# Mutating a nanobody against a DUF302 protein

The starting design was a nanobody (VHH) that used all three of its binding loops, or CDRs, to sit against a DUF302 domain-containing protein from Campylobacterales.

Target sequence: MVYIEKSEKSVQEVVDKIQEIIPNYKFGVQHIHNIKETLISKGIDFKNECQVLDVCNPKVANEFLTTDMSLSSIMPCKISIYEEDGETLIAMNSLAQLVDDINPDLTDIAQTTQKTILEIIKEAI

Starting nanobody: QLQLVETGGGLVKPGGSLRLSCVVSGFTSGNYFMAWVRQAPGKELEWVSSINPGDGFAYYEDSVKGRFTISTDNAKNTLYLQMSSLKPEDTAVYYCARTRYFRSVDGITHWGQGTQVTVSS

Predicted starting complex, target first:
Amino acid sequence: MVYIEKSEKSVQEVVDKIQEIIPNYKFGVQHIHNIKETLISKGIDFKNECQVLDVCNPKVANEFLTTDMSLSSIMPCKISIYEEDGETLIAMNSLAQLVDDINPDLTDIAQTTQKTILEIIKEAI
Amino acid sequence: QLQLVETGGGLVKPGGSLRLSCVVSGFTSGNYFMAWVRQAPGKELEWVSSINPGDGFAYYEDSVKGRFTISTDNAKNTLYLQMSSLKPEDTAVYYCARTRYFRSVDGITHWGQGTQVTVSS
């Protein structure tokens, strides 16, 4: 399941706000993938803004990876901010569900982590 | 065809409790949330609570947090809203909804008929 939220801000405004507030939650943005710029650079006339943020809390990452390195396949967590039908939307896959499918022993940590990321998104939109 | 039927509304005194039910029939697959939304007289529609059927986790508007509980019974295809410590400002028509956005009224794809909740002395 994918969590989806709407914002009245532009895509760039949401991205900038997340970068501003995320350190307060002990997370950082490791990478920003500008999908529109990437597609245009490859000759595709893509119109919609779409930026994907790789976000990470190093302590949480260490807890996951020291228990189960296969969780590296779903990390870092991704926040997608994109345009659709003139709306700015924010999407995040359910980390709790993804982790439960791979290693249910870590579902409680994944739930707590997911709540924190959803709170970052709430403050930014 | 997806149908949502709410029941359980009524008149209750401040501090009282009610449990709303929503029987869901028809198509239920896809990326969606189940929600309760409400509209008080003369007010805009307000998101109250949502549940993600994929991970089972619930979310609440700040003014109802700690007083309301959303839940599901998958065997009965029923969504619930347990309301406690009811206040006069909770008076509204309550709607069960299927929604694309988990914390907004903007993404609602399907509605029930609504059930009236009145909190009055």

Residues are numbered sequentially along each chain, not by an antibody scheme. CDR3 lay along the target's N-terminal strand, with salt bridges to target E5, K6 and E84. CDR2 reached from target Y3 toward the neighboring helices, while N31 and F33 of CDR1 covered the target's first three residues.

All structures were predicted, and each outcome came from a computed score of the interface, not from a measurement. Every trial mutated the baseline, meaning the best nanobody up to that point.

## Trial 1: T99->N/F102->W

In CDR3, T99 had no consistent target contact. F102 rested against target Y3, E5 and L118 and shared a backbone hydrogen bond with target I4. The score was essentially unchanged, and the baseline stayed.

W102 retained all of these but the E5 contact. Nearby, binder R103 lost its salt bridge to target E5, though new backbone hydrogen bonds to E5 appeared. The site seemed to tolerate a larger aromatic ring.

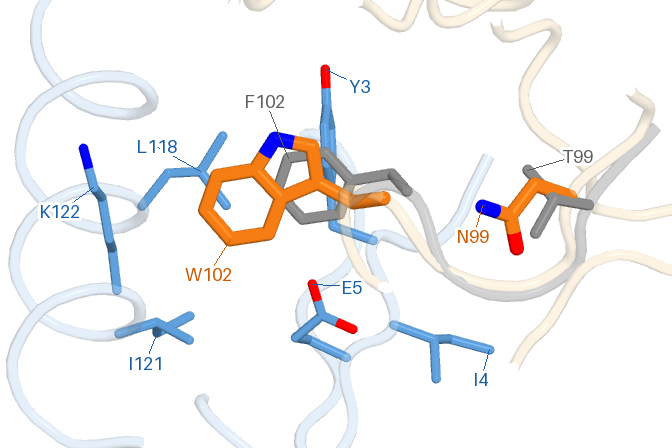
F102->W/T99->N near target Y3, I4 and L118, with old side chains gray, new ones orange and target residues blue. Dashes in these pictures mark polar contacts in a single prediction; the text counts only contacts that most of the models share.

## Trial 2: F102->H/R103->D

F102 lay against the target strand. R103 formed a salt bridge with target E5, hydrogen-bonded to the backbone of target L118 and sat close to positively charged target K122. The double mutant was a far poorer predicted binder.

It could not be placed reliably. Aspartate may have repelled target E5, and histidine offered less hydrophobic surface, but their effects were not separated.

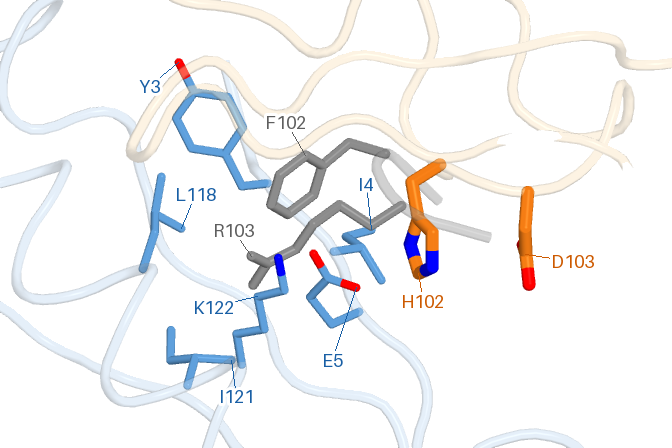
F102->H/R103->D with target Y3, E5, L118 and K122.

## Trial 3: F102->V

Valine replaced the ring that touched target Y3, E5 and L118. Predicted binding was weaker.

V102 preserved the strand contacts, including the backbone hydrogen bond, but fell short of target L118. This single mutation suggested that a small, branched side chain filled the space between strand and helix less well than an aromatic ring.

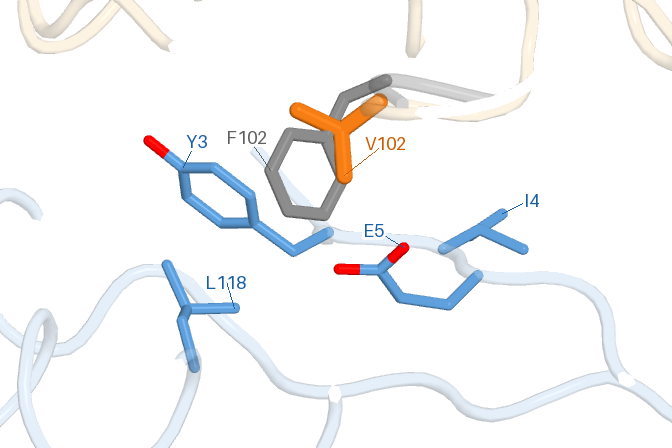
F102->V beside target Y3, I4, E5 and L118.

## Trial 4: D55->W/Y101->W

D55 in CDR2 hydrogen-bonded to target Y3, S94 and Q114, while Y101 in CDR3 lay across target I4, K6 and L89. The two tryptophans were computed to be highly unfavorable.

No dependable complex emerged. Tryptophan cannot reproduce a carboxylate's hydrogen bonds, and its bulk could have crowded either site.

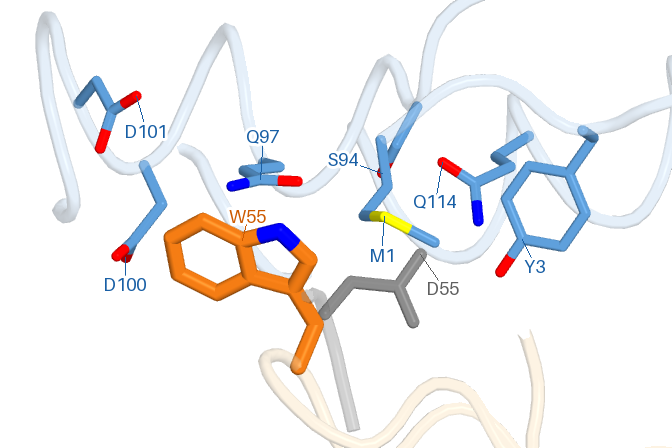
D55->W, overlaid on the baseline pose, near target Y3, S94 and Q114.

## Trial 5: N52->I/F102->L

N52 in CDR2 touched target M1 and hydrogen-bonded to target Y3, which binder F102 also contacted. This variant was far inferior by the score.

Its position on the target was uncertain. Removing both an amide and an aromatic ring plausibly disrupted the fit around target Y3, although either loss might have dominated.

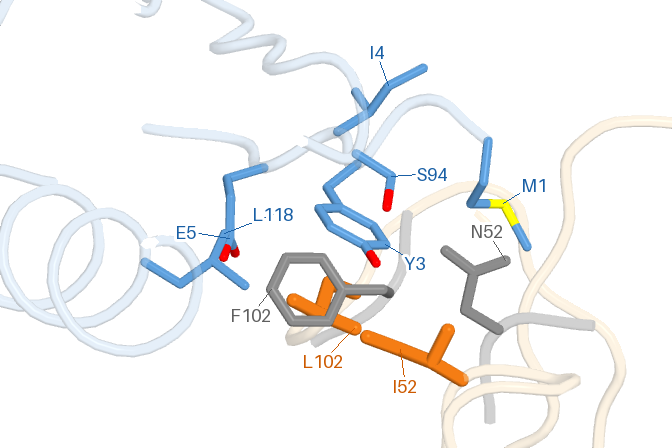
F102->L/N52->I with target M1, Y3, I4 and L118.

## Trial 6: Y59->K/R100->S

Y59 in CDR2 hydrogen-bonded to target Y3 and Q114 and leaned on target L118. R100 in CDR3 formed the salt bridge with target E84. Predicted binding became much weaker.

The model gave no trustworthy contacts. Serine could not supply the salt bridge, and lysine may have brought an unwelcome charge toward a target helix already carrying K115 and K122.

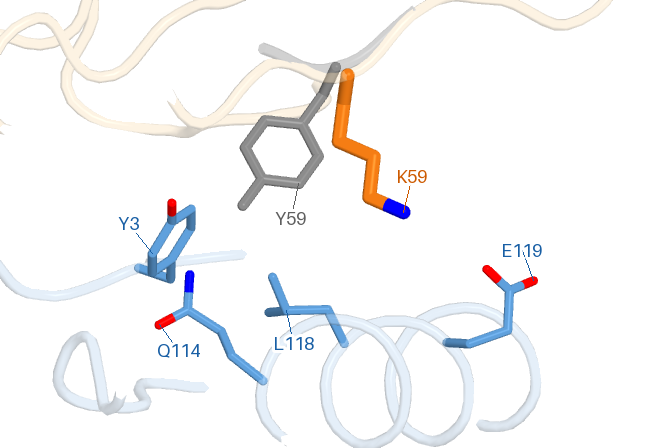
Y59->K, superimposed on the baseline pose, with target Y3, Q114 and L118.

## Trial 7: D55->E/R100->A

These mutations lengthened the acid that bonded to target Y3, S94 and Q114 and removed the arginine paired with target E84. The result was a much poorer predicted binder.

No clear binding mode was found. Glutamate preserved the charge, but its extra carbon may have misaligned the hydrogen bonds. The missing salt bridge could also have contributed.

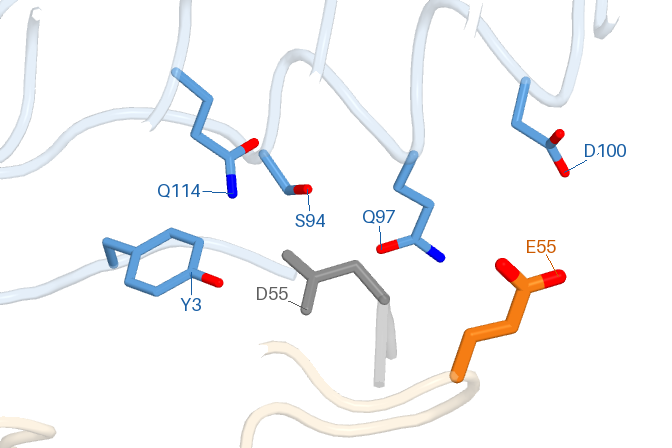
D55->E, placed on the baseline pose, among target Y3, S94 and Q114.

## Trial 8: R103->W/S104->H

R103 paired with target E5 but also lay against the like-charged target K122. Its neighbor S104 made no lasting contact. The variant was superior by the score and became the baseline.

W103 spread across target E5, L118, I121, K122 and I125, and H104 touched target E5 and K6. Both made backbone hydrogen bonds with E5. Elsewhere, binder Y59 lost its hold on target Y3. Covering the hydrophobic helix face and relieving charge repulsion probably outweighed the lost salt bridge, though the gain belonged to the pair.

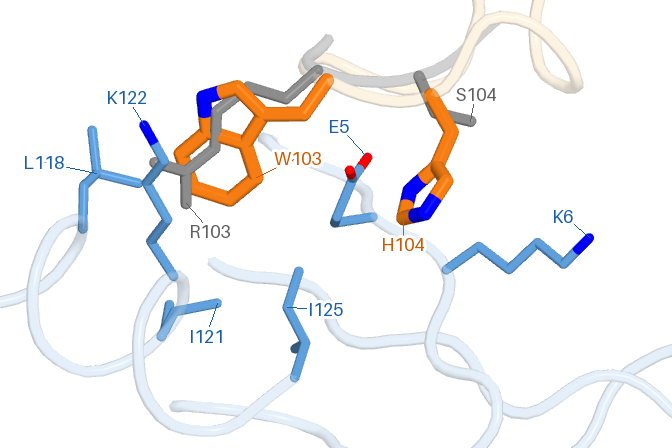
R103->W/S104->H with target E5, K6, L118, I121, K122 and I125.

## Trial 9: Y101->R/W103->R

Y101 now contacted target I4, E5, K6 and L89, and W103 covered the helix patch from target L118 to I125. Arginine at both sites was computed to be strongly unfavorable.

The complex was too uncertain to interpret. Since the starting design had accommodated R103, suspicion fell on R101, which would put a positive charge near target K6, but it was not tested alone.

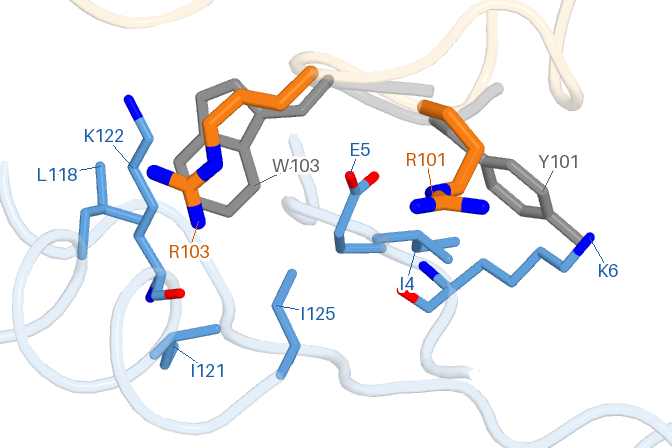
Y101->R/W103->R, overlaid on the baseline pose, with target I4, E5, K6 and L118.

## Trial 10: Y59->E/W103->K

Y59 by now only grazed target K115, L118 and E119, whereas W103 lay broadly against the same helix. With both replaced, predicted binding was far weaker.

No reliable arrangement was obtained. Lysine likely sacrificed hydrophobic coverage and restored repulsion with target K122, while glutamate may have been repelled by target E119.

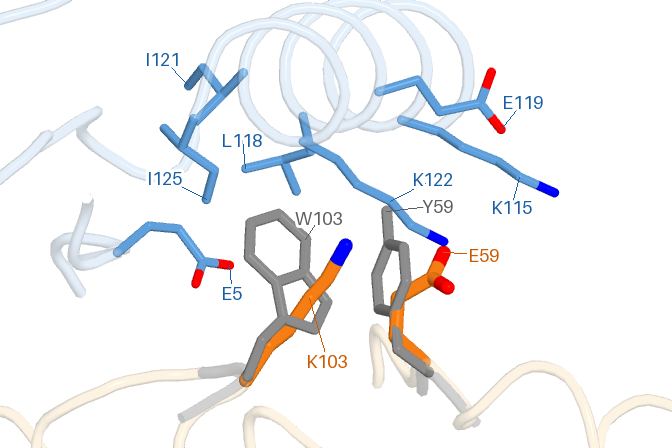
W103->K/Y59->E near target E5, L118, E119 and K122.

## Trial 11: G54->T/T99->S

G54 in CDR2 brushed target Q97, and T99 had no regular partner on the target. The pair gave a better predicted binder and was carried forward.

T54 settled against target M1 and Q97, while S99 still made no steady contact. Threonine may have filled a gap left by glycine, although an indirect effect of S99 on CDR3 could not be excluded.

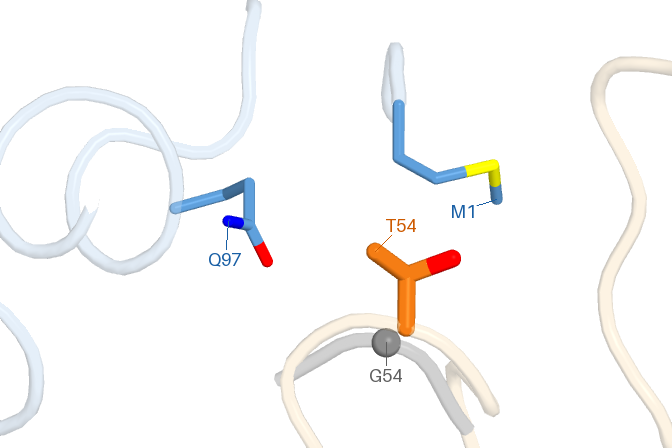
G54->T with target M1 and Q97.

## Trial 12: Y59->F/Y101->N

In this baseline Y59 rested on target K122, and Y101 still covered target I4, E5, K6 and L89. By the score, the variant was greatly inferior.

Its placement was unresolved. Phenylalanine removed only a hydroxyl, whereas asparagine removed a whole ring from the target strand, making position 101 the likelier cause.

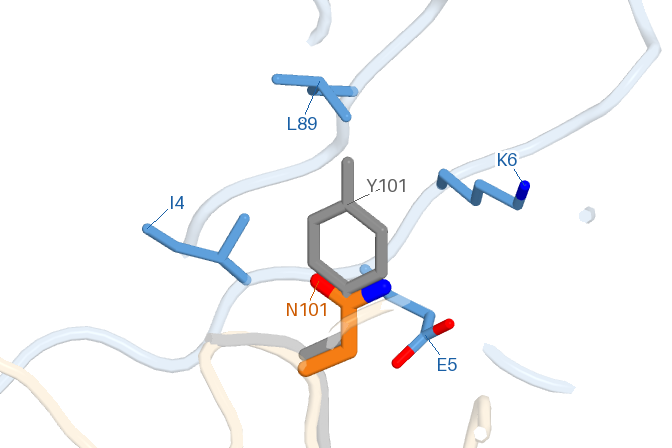
Y101->N beside target I4, E5, K6 and L89.

## Trial 13: Y59->S

The tyrosine leaning on target K122 was shortened to serine. This mutation was computed to be favorable and joined the baseline.

S59 made only a glancing contact with target K122, so the contacts did not explain the gain. The ring was evidently dispensable in this background, which added to the suspicion of Y101->N in the previous trial.

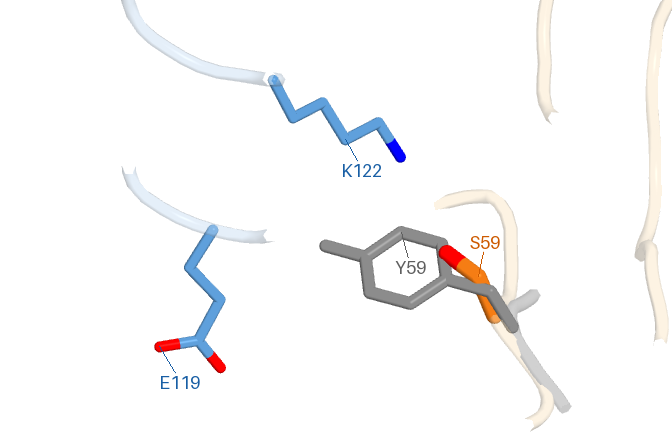
Y59->S near target E119 and K122.

## Trial 14: D55->S/Y101->E

D55 still bonded to target Y3, S94 and Q114, and Y101 still lay over target I4, E5, K6 and L89. Replacing them produced a far poorer predicted binder.

The model could not position it with confidence. Serine was perhaps too short to maintain the polar network, and glutamate probably suited hydrophobic target I4 and L89 poorly, despite the nearby K6.

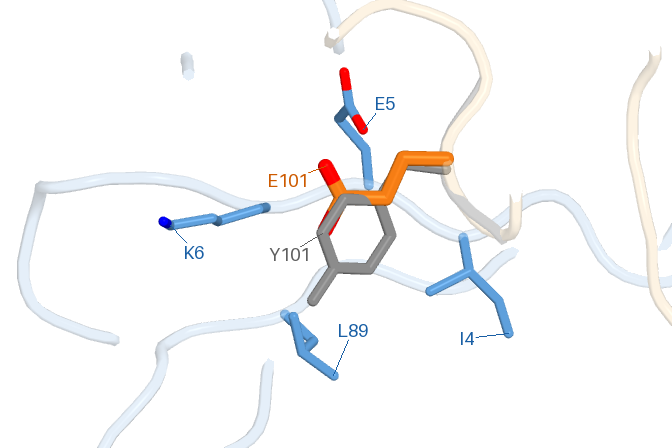
Y101->E, superimposed on the baseline pose, with target I4, E5, K6 and L89.

## Trial 15: R100->E/W103->V

R100 paired with target E84, and W103 spanned target E5 and the hydrophobic helix patch. Predicted binding was weaker, so the baseline stood.

E100 lacked the salt bridge and only skimmed target I4. V103 kept the backbone hydrogen bond to target E5 but lost the helix contacts. Either loss could have explained the decline. Because a defined complex survived charge reversal at position 100, the salt bridge alone may not have accounted for the larger drops in trials 6 and 7, though their baseline differed.

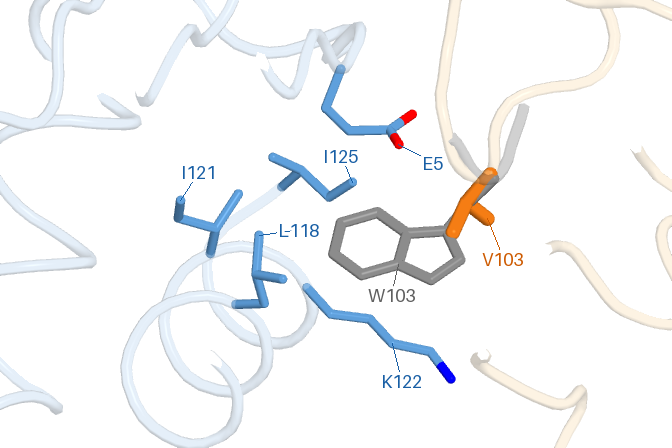
W103->V with target E5, L118, I121, K122 and I125.

## The resulting design

The best design came from trial 13 and carried G54->T/Y59->S/T99->S/R103->W/S104->H. It was far superior to the start by the score, and its interface was predicted with confidence.

Final nanobody: QLQLVETGGGLVKPGGSLRLSCVVSGFTSGNYFMAWVRQAPGKELEWVSSINPTDGFASYEDSVKGRFTISTDNAKNTLYLQMSSLKPEDTAVYYCARSRYFWHVDGITHWGQGTQVTVSS

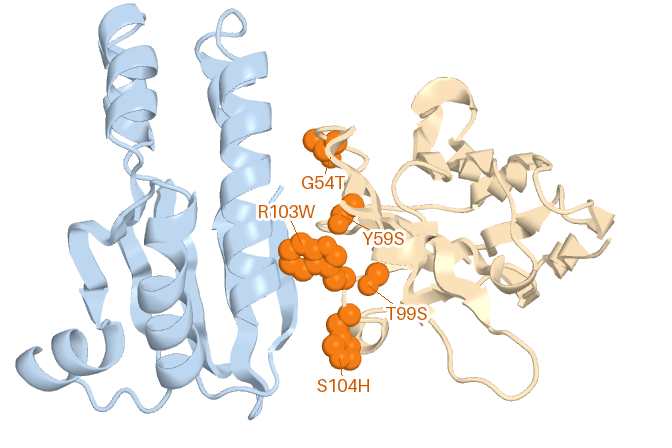
The whole final complex, with the target pale blue, the nanobody pale orange and side chains that differ from the start as orange spheres.

## What this target wants from a binder

The predictions favored an aromatic CDR3 joined to the target's first strand by backbone hydrogen bonds. Binder Y101 covered target I4, K6 and L89, F102 met target Y3, and W103, introduced together with H104, reached the helix at target L118, I121 and I125. Position 102 appeared to accept tryptophan, but valine was unfavorable.

In CDR2, the favored designs kept short polar side chains: N52 and D55 hydrogen-bonded to target Y3, with D55 also reaching target S94 and Q114. They gained a threonine at 54, alongside S99, and a small serine at 59. They also retained binder R100 opposite target E84.

The predictions argued against charged or small replacements for the CDR3 aromatics and against disturbing binder N52, D55 or Y101, even with similar residues. Most of these warnings came from paired mutations, so they apply more firmly to the combinations than to any single position.